# Designing an antibody Fv against an archaeal Wzt C-terminal domain-containing protein

The target, an archaeal Wzt C-terminal domain-containing protein: MQKSWFISESDLKTTGSALNVQMENMSLTVQVNAGESLYGNFIGSVRIHISTVYGLIAFYIDDIKKKELLFNNYDSERMTMQILVGNLTSGTHVIEIWWSVITTNPGPTVYCKAPSLLAQTLIE

The starting Fv, numbered sequentially along each chain: VH: EVQLVQSGAEVKKPGASVKVSCKASGFDIEEYRMHWVRQRPGQGLEWIGWIYNRISLTMFDPKFQGKARITVDASISTAYLELSRLRSDDTAVYYCSRDDYRYWGQGTLVTVSS VL: AVVMTQTPLSLPVTLGQPASISCKSSQSLQVNGGNNALNWFQQRPGQSPKRLIYLASRRSSGVPDRFSGSGSGTDFTLKISRVEAEDLGVYYCWQSYQNTITFGQGTKLEIK

Predicted complex (target, then binder):
């Protein structure tokens, strides 16, 4: 039996944080049974205010970073990021999106519009 | 298992330089910012700077700009802190940490005395 | 730069009793009206710092549930519901909101 969890938002989200912070509301508490893998999918329209700066966006499971992507696009672009994670203990897990700005410049901000997060359990 | 193992204690004279190493295992050192923090005797923590070697970017507290240098040798999974023109008030324990501050090195005592 | 101010700087305690430490920042650490980029370390004597709390209220793995963090914006609190001998040491708050990191001065938790 496949299980799915989903959250989406219409708001514009921003951060100027130099360390990874959890993207507001992009957090799902999921249940994983023995023999299952956890699939994650994130979609959001991302951009950076300044072209010489990188944004970082990442999947976290149980407070551990599993995958990250860097972006530096000045114009808004639709980003998709996926993971598939096996060998999780049976029980409750938390899958989240975290993000930050990689910069030495004062004041840059990364933006994400209309983010969504999907999680699914899959039989291995 | 994630570990950060630092080089041993150093004794230096004023005006010298020191290079402290921090060997990482259990993660890709290029996928995290690596931070350096010091703690002078009887005092609190002071942030020195970070390196994100994936894009060769460093950031320092203004107090350490021009005094500290942070590098990574990814081939041996090791971060370095180099301090130049040492003074007696640079005597401290120096720590490396991963950017989530979940994992810390054991600390390296650098003593600067004449 | 963001200034972090802890009170008290020294906190004498009796084992088994609660303890509370305050941290104030010179500007809001709230991100997008939700998360707060405020964190707490514990440093036992002679040891490296250990992360206790992140995002103001989340406990790190392996941290006992007698530790809790709360607050938002500029005012944050770390509480220990019942102090144990292993809890003695120095506690630091720190912010990760900007591209710089700043620490509070530390609060030394010690036996009365």
């Amino acid at each position: 039996m496949q299980k799915s969890w989903f959250i989406s938002e219409s708001d514009l989200k921003t951060t100027g944080s130099a360390l990874n912070v959890q993207m507001e509301n992009m957090s799902l508490t999921v249940q994983v049974n023995a023999g299952e893998s956890l699939y994650g999918n994130f979609i959001g329209s991302v951009r950076i205010h300044i072209s010489t700066v990188y944004g970082l966006i990442a999947f976290y499971i149980d407070d551990i970073k599993k995958k990250e992507l860097l972006f530096n696009n000045y114009d808004s672009e639709r980003m998709t990021m996926q993971i598939l994670v096996g060998n999780l203990t049976s029980g409750t897990h938390v899958i989240e999106i975290w993000w930050s700005v990689i910069t030495t410049n004062p004041g840059p901000t990364v933006y994400c519009k209309a983010p969504s997060l999907l999680a699914q359990t899959l039989i291995e | 298992e994630v570990q950060l193992v630092q080089s041993g204690a150093e004794v230096k004279k004023p005006g010298a330089s020191v290079k402290v190493s921090c060997k990482a295992s259990g993660f890709d050192i290029e996928e995290y910012r690596m931070h350096w923090v010091r703690q002078r005797p009887g005092q609190g923590l002071e942030w020195i700077g970070w390196i994100y070697n994936r894009i060769s970017l460093t950031m320092f507290d203004p107090k350490f700009q021009g005094k500290a240098r942070i590098t990574v040798d990814a081939s041996i999974s090791t971060a370095y802190l180099e301090l130049s023109r040492l003074r007696s008030d640079d005597t401290a324990v120096y720590y490396c940490s991963r950017d989530d501050y979940r994992y810390w090195g054991q600390g390296t005592l650098v003593t600067v005395s004449s | 730069a963001v200034v972090m101010t802890q009170t008290p700087l020294s906190l004498p305690v009796t084992l088994g009793q609660p303890a509370s430490i305050s941290c104030k920042s010179s500007q809001s650490l709230q991100v997008n009206g939700g998360n707060n980029a405020l964190n707490w370390f514990q440093q036992r004597p002679g040891q490296s710092p250990k992360r206790l709390i992140y995002l103001a209220s989340r406990r790190s793995s392996g941290v006992p549930d007698r530790f809790s963090g709360s607050g938002s914006g500029t005012d944050f609190t770390l509480k220990i519901s019942r102090v144990e001998a292993e809890d003695l040491g120095v506690y630091y708050c720190w912010q990760s909101y900007q591209n710089t990191i700043t620490f509070g001065q530390g609060t030394k938790l010690e036996i009365k």

All structures and outcomes here are computed predictions, and none has been tested experimentally.

## CDR-H2 and the light-chain flank

Round 1 tries H:I55Y/H:R102G (H: and L: mark the binder's heavy and light chains, and unprefixed residues are the target's). H:Ile55 rests against Tyr54 and Ile102, while H:Arg102 forms a salt bridge with Asp63. The binder bearing both replacements is predicted to fall far short of the reference, meaning the best design so far. No reliable binding geometry emerges, so either tyrosine's bulk or glycine's missing side chain could be responsible.

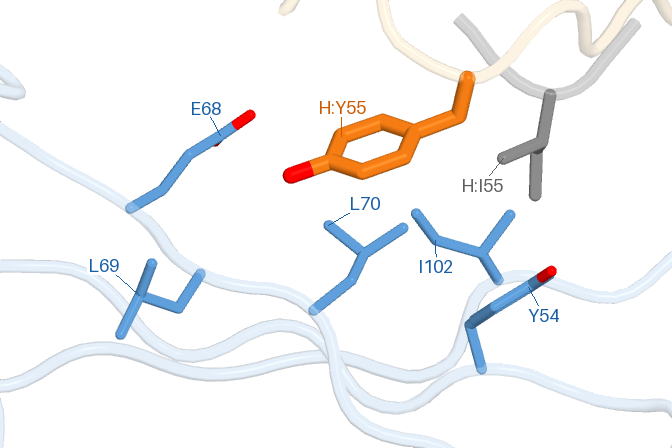
H:I55Y near Tyr54, Leu70 and Ile102, with the old side chain gray, the new one orange and target residues blue. Dashes in these pictures mark polar contacts in a single prediction; the text goes by what most predictions agree on, which may be fewer bonds.

Round 2 tests L:N35P/L:Y54R. L:Asn35 hydrogen-bonds to Gln22, and L:Tyr54 contacts Asp63 and Trp98. Against the reference, predicted binding is judged worse. The variant cannot be placed with confidence, though proline may distort CDR-L1 and arginine may crowd the nearby positive charges.

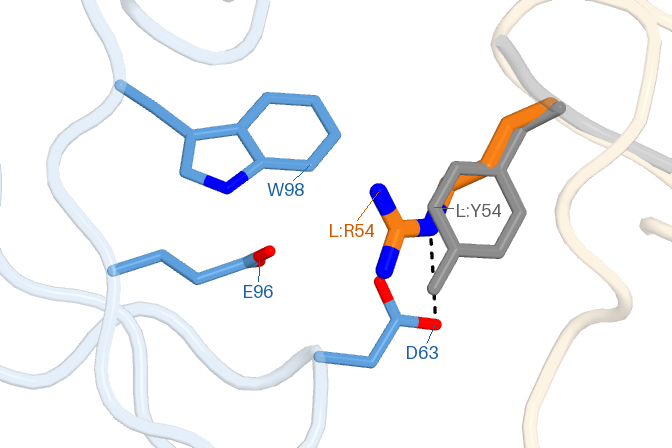
L:Y54R beside Asp63, Glu96 and Trp98.

Round 3 brings H:I55L/L:S96D. The isoleucine touches Tyr54 and Ile102, and the serine lies against Leu19 with a backbone hydrogen bond to Ser17. In the prediction, the pair seems to disfavor complex formation. The new contacts are uncertain, but a charge beside hydrophobic Leu19 looks more suspect than the conservative leucine.

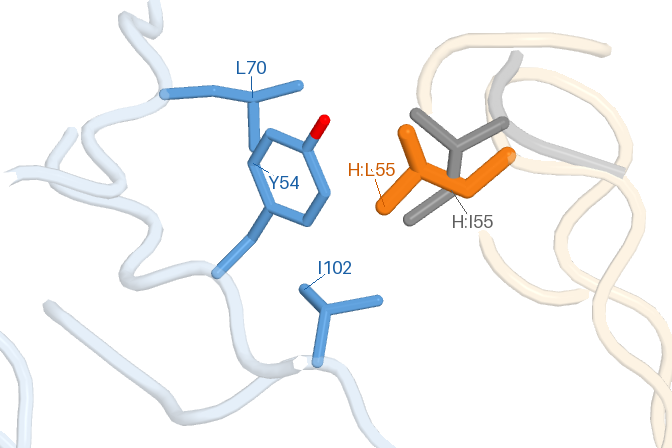
H:I55L among Tyr54, Leu70 and Ile102.

## CDR-H1 and the surrounding loops

Round 4 introduces H:Y32S/L:G33N. H:Tyr32 leans on Lys65, while L:Gly33 only grazes Glu24. The pair is expected to improve binding and becomes the reference. Neither new residue makes much contact, and L:Asn35 loses a hydrogen bond to Gln22, but H:Asp99 gains a salt bridge with Lys65. Removing the ring may help those charges meet, although the credit cannot be divided between the replacements.

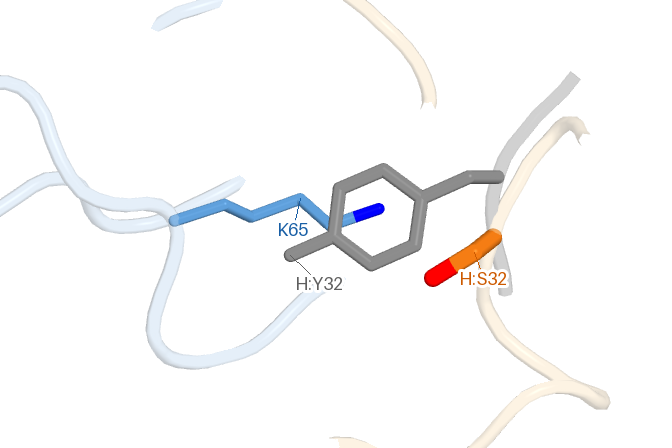
H:Y32S next to Lys65.

Round 5 applies H:S32Y/H:R33W. H:Ser32 brushes Lys65 and Glu68, while H:Arg33 hydrogen-bonds to the Ala18 backbone and touches Leu19. Predicted affinity worsens sharply, and no dependable pose results. Since the starting design accommodates H:Tyr32, losing arginine's flexible hydrogen-bond donor is the likelier cause.

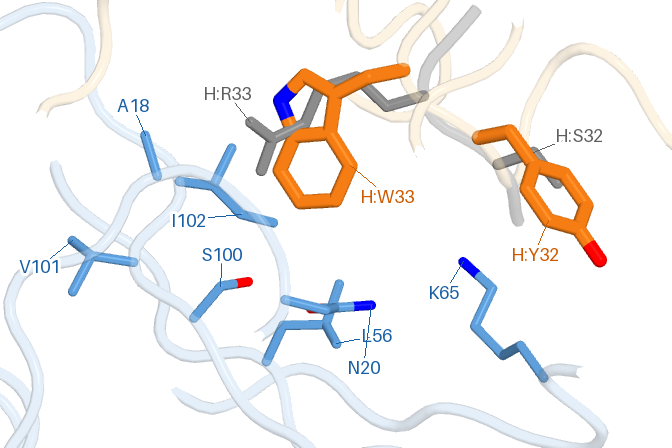
H:S32Y/H:R33W with Ala18, Lys65, Ser100 and Val101.

Round 6 combines H:S32D/L:Y97L. The serine sits loosely by Lys65 and Glu68, and L:Tyr97 pairs its backbone with that of Ala18. This binder is predicted to underperform the reference. L:Leu97 keeps the backbone bond and adds contact with Ser17. H:Asp32 forms a salt bridge with Lys65, but H:Asp99 loses its own, suggesting that the two acids compete for one lysine.

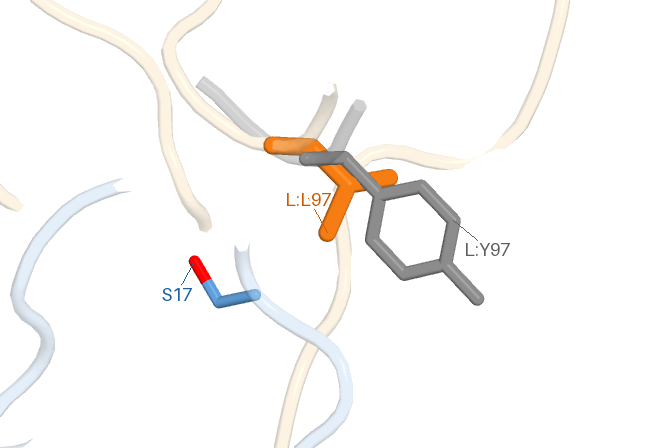
L:Y97L alongside Ser17.

Round 7 tries H:R33F/H:Y52L. H:Arg33 engages Ala18 and Leu19, while H:Tyr52 covers Leu56, Leu70 and Ile102 and hydrogen-bonds to Glu68. Modelled binding is judged far worse. The geometry is unresolved, but neither new side chain can hydrogen-bond, so two polar anchors probably disappear together.

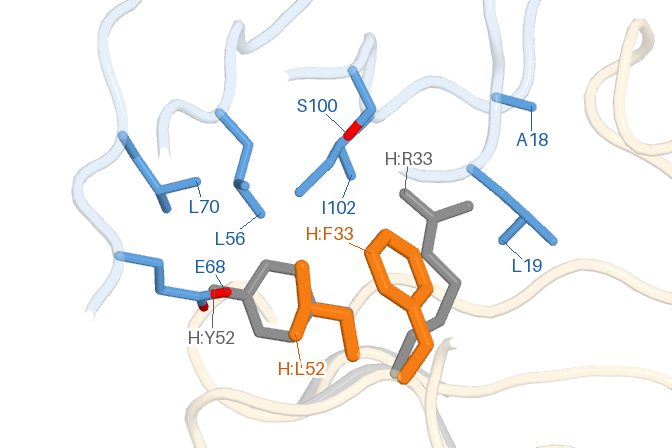
H:R33F/H:Y52L laid onto the earlier design's pose, near Ala18, Leu56, Glu68 and Ile102.

## The light-chain loops and the Asp63 patch

Round 8 tests L:N99Q/L:T100L. L:Asn99 hydrogen-bonds to the backbone of Thr103 and Thr104, whereas L:Thr100 has no consistent partner. Computed complex formation seems unaffected, and the reference stays. The longer glutamine reaches Ala18, Thr103 and the Val101 backbone, the leucine finds no lasting contact, and L:Ser96 loses its bond to Ser17. It looks like an even trade.

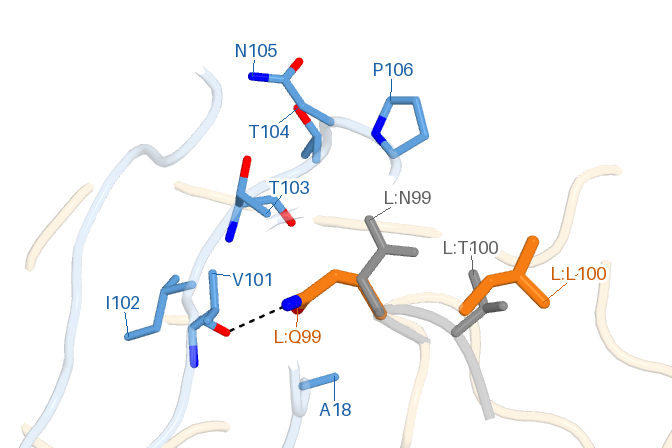
L:N99Q/L:T100L near Ala18, Val101, Thr103 and Thr104.

Round 9 makes H:R102W/L:A37I. The arginine pairs with Asp63, and the alanine hardly reaches Ser17. These replacements are expected to leave binding as is and are not kept. Tryptophan settles against Asp63 and isoleucine against Ser17. Added packing may offset the salt bridges to Asp63 lost from H:Arg102 and L:Arg51.

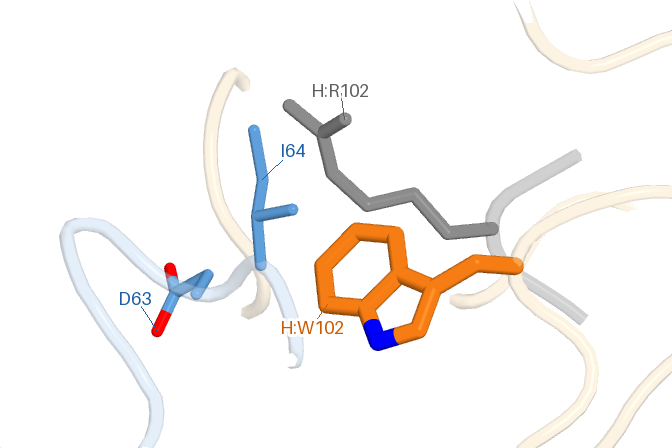
H:R102W beside Asp63 and Ile64.

Round 10 takes H:S32Y/L:V31D. H:Ser32 skims Lys65 and Glu68, as L:Val31 does Thr14, Thr15, Ser17 and Val21. Predicted affinity worsens. The restored tyrosine lies on Lys65 again, while the aspartate only brushes Thr15 and Val21. A partly buried, unpaired charge could be costly, but the contacts do not settle it.

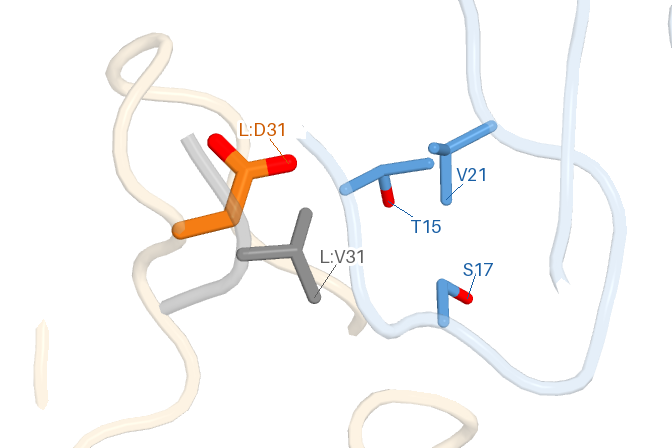
L:V31D near Thr15, Ser17 and Val21.

Round 11 pairs H:I55L/L:Y54G. H:Ile55 meets the target's Tyr54 and Ile102, and L:Tyr54 lies against Asp63 and Trp98. The binder is predicted to perform like the reference, which stands. Leucine preserves isoleucine's contacts and adds Leu70, while glycine loses touch with the target. The light-chain ring thus seems dispensable here, and the tolerated leucine points further toward L:S96D as the problem in round 3.

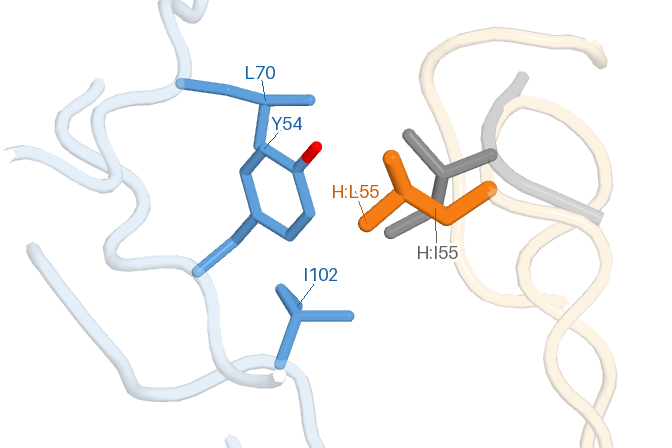
H:I55L with Tyr54, Leu70 and Ile102.

Round 12 joins H:S32Y/L:N99Q, changing the serine near Lys65 and the asparagine bonded to Thr103 and Thr104. Predicted binding is judged equivalent, so neither is retained. Tyrosine contacts Lys65, and glutamine bonds to the backbone of Val101 and Thr103. Because restoring the tyrosine is tolerated, H:Y32S alone may not explain round 4.

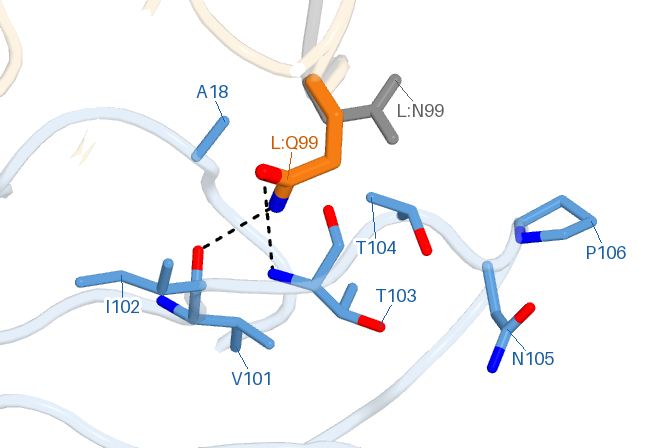
L:N99Q beside Ala18, Val101 and Thr103.

Round 13 tries L:L55Y/L:S60F. L:Leu55 contacts Val21, Gln22 and Trp98, and L:Ser60 just reaches Asp63. Modelled complex formation seems unchanged, and the reference holds. Tyrosine retains only Val21, while phenylalanine rests on Asp63 as L:Arg51 and L:Tyr54 lose contacts there. The rings apparently just redistribute the interface.

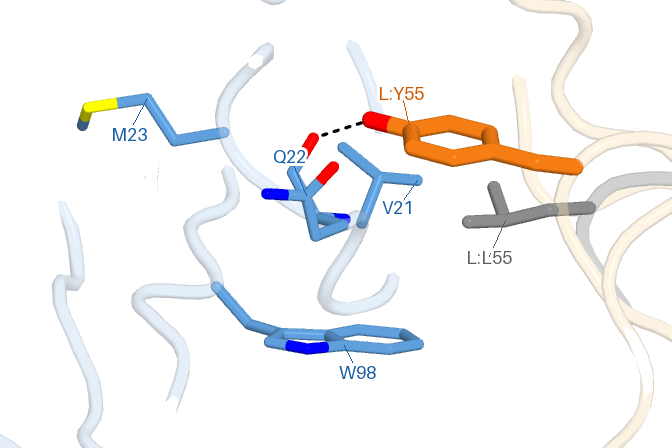
L:L55Y near Val21, Gln22 and Trp98.

## CDR-H3 and the region around Leu19

Round 14 introduces H:D100L/L:A37L. H:Asp100 sits close to the similarly charged Asp63, and L:Ala37 grazes Ser17. The pair is expected to improve binding and becomes the reference. H:Leu100 now lies against Leu19, L:Leu37 covers Gly16 and Ser17, and H:Arg98 gains a bond to the Lys65 backbone. Exchanging charge repulsion for hydrophobic packing plausibly helps, though neither leucine is tested alone.

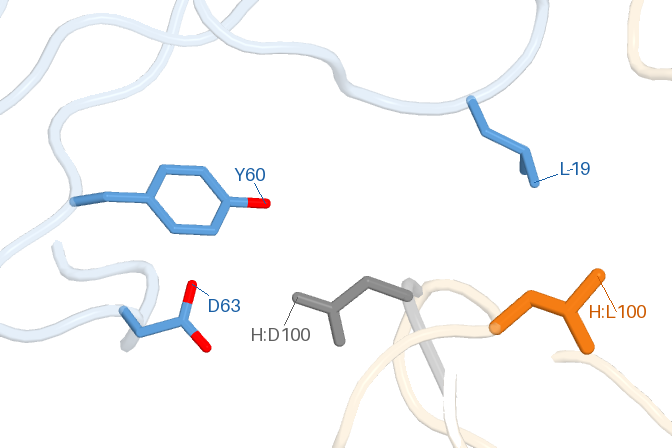
H:D100L among Leu19, Tyr60 and Asp63.

Round 15 applies H:R33W/H:R102Q. H:Arg33 now hydrogen-bonds to Ser100 and the backbone of Ala18 and Val101, while H:Arg102 engages Asp63 and the Asp62 backbone. Predicted affinity drops steeply. The pose shifts, with tryptophan against Leu19, Asn20, Leu56 and Ile102 and glutamine bonded to the Asp63 backbone. The new packing seems a poor substitute for the arginines' polar contacts.

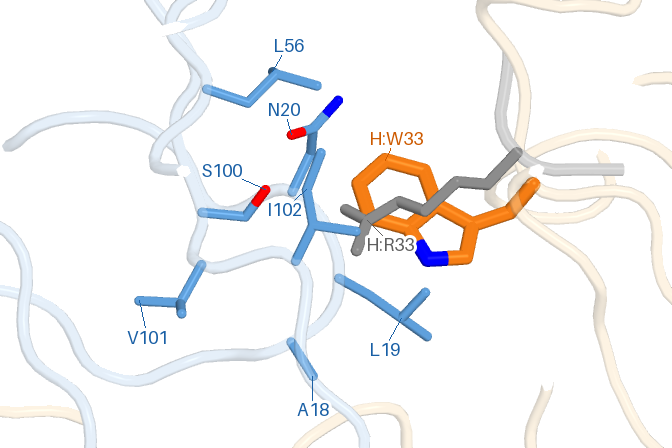
H:R33W surrounded by Ala18, Leu19, Leu56, Ser100 and Ile102.

Round 16 tests H:R33W/L:N99R. H:Arg33 holds Ala18, Ser100 and Val101, and L:Asn99 contacts Thr103 and Thr104. This binder is predicted to underperform the reference by a wide margin. Tryptophan touches Ala18, Leu56 and Ile102, while L:Arg99 stretches along Thr103 to Pro106 and bonds to the backbone of Gly16 and Asn105. Even this broad contact apparently cannot replace the hydrogen bonds of H:Arg33.

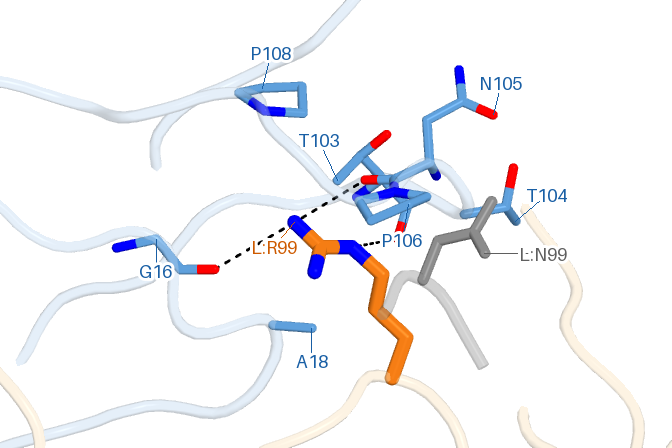
L:N99R with Gly16, Ala18, Thr103, Thr104 and Asn105.

## The whole interface

The best design comes from round 14, carries H:Y32S/H:D100L/L:G33N/L:A37L, and is predicted to bind far better than the starting Fv.

Its sequence: VH: EVQLVQSGAEVKKPGASVKVSCKASGFDIEESRMHWVRQRPGQGLEWIGWIYNRISLTMFDPKFQGKARITVDASISTAYLELSRLRSDDTAVYYCSRDLYRYWGQGTLVTVSS VL: AVVMTQTPLSLPVTLGQPASISCKSSQSLQVNNGNNLLNWFQQRPGQSPKRLIYLASRRSSGVPDRFSGSGSGTDFTLKISRVEAEDLGVYYCWQSYQNTITFGQGTKLEIK

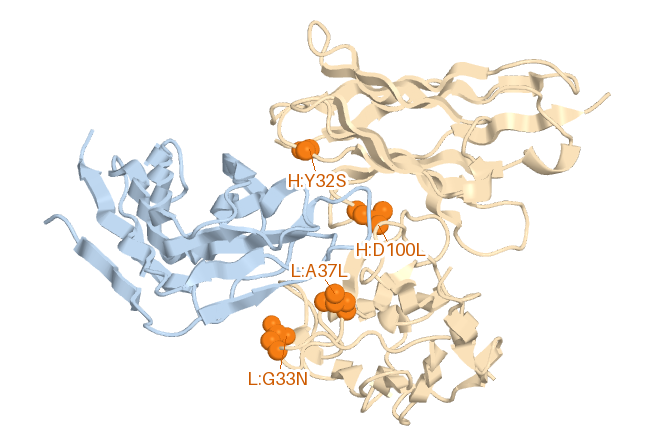
The final complex, with the target pale blue, the binder pale orange and side chains that differ from the start as orange spheres.

The predictions most consistently favor keeping H:Arg33, which reaches Ala18, Ser100 and Val101 with hydrogen bonds. Every variant with an aromatic there fares far worse, although each carries a second replacement.

Around Leu19 they favor uncharged, mostly hydrophobic partners: H:Leu100, L:Trp94, L:Ile101 and the small L:Ser96. Nearby, L:Leu37 covers Gly16 and Ser17, and L:Asn33 hydrogen-bonds to Thr14. The Ile102 patch suits the ring of H:Tyr52, whose hydroxyl can reach Glu68, and an aliphatic residue such as H:Ile55. Lys65 appears content with H:Asp99 as its only acidic partner.

There seems to be more freedom at H:Arg102, L:Tyr54, L:Leu55 and L:Asn99, where some replacements are tolerated. The predictions argue against acids beside Leu19 or Asp63, and against giving up well-placed hydrogen bonds for extra bulk.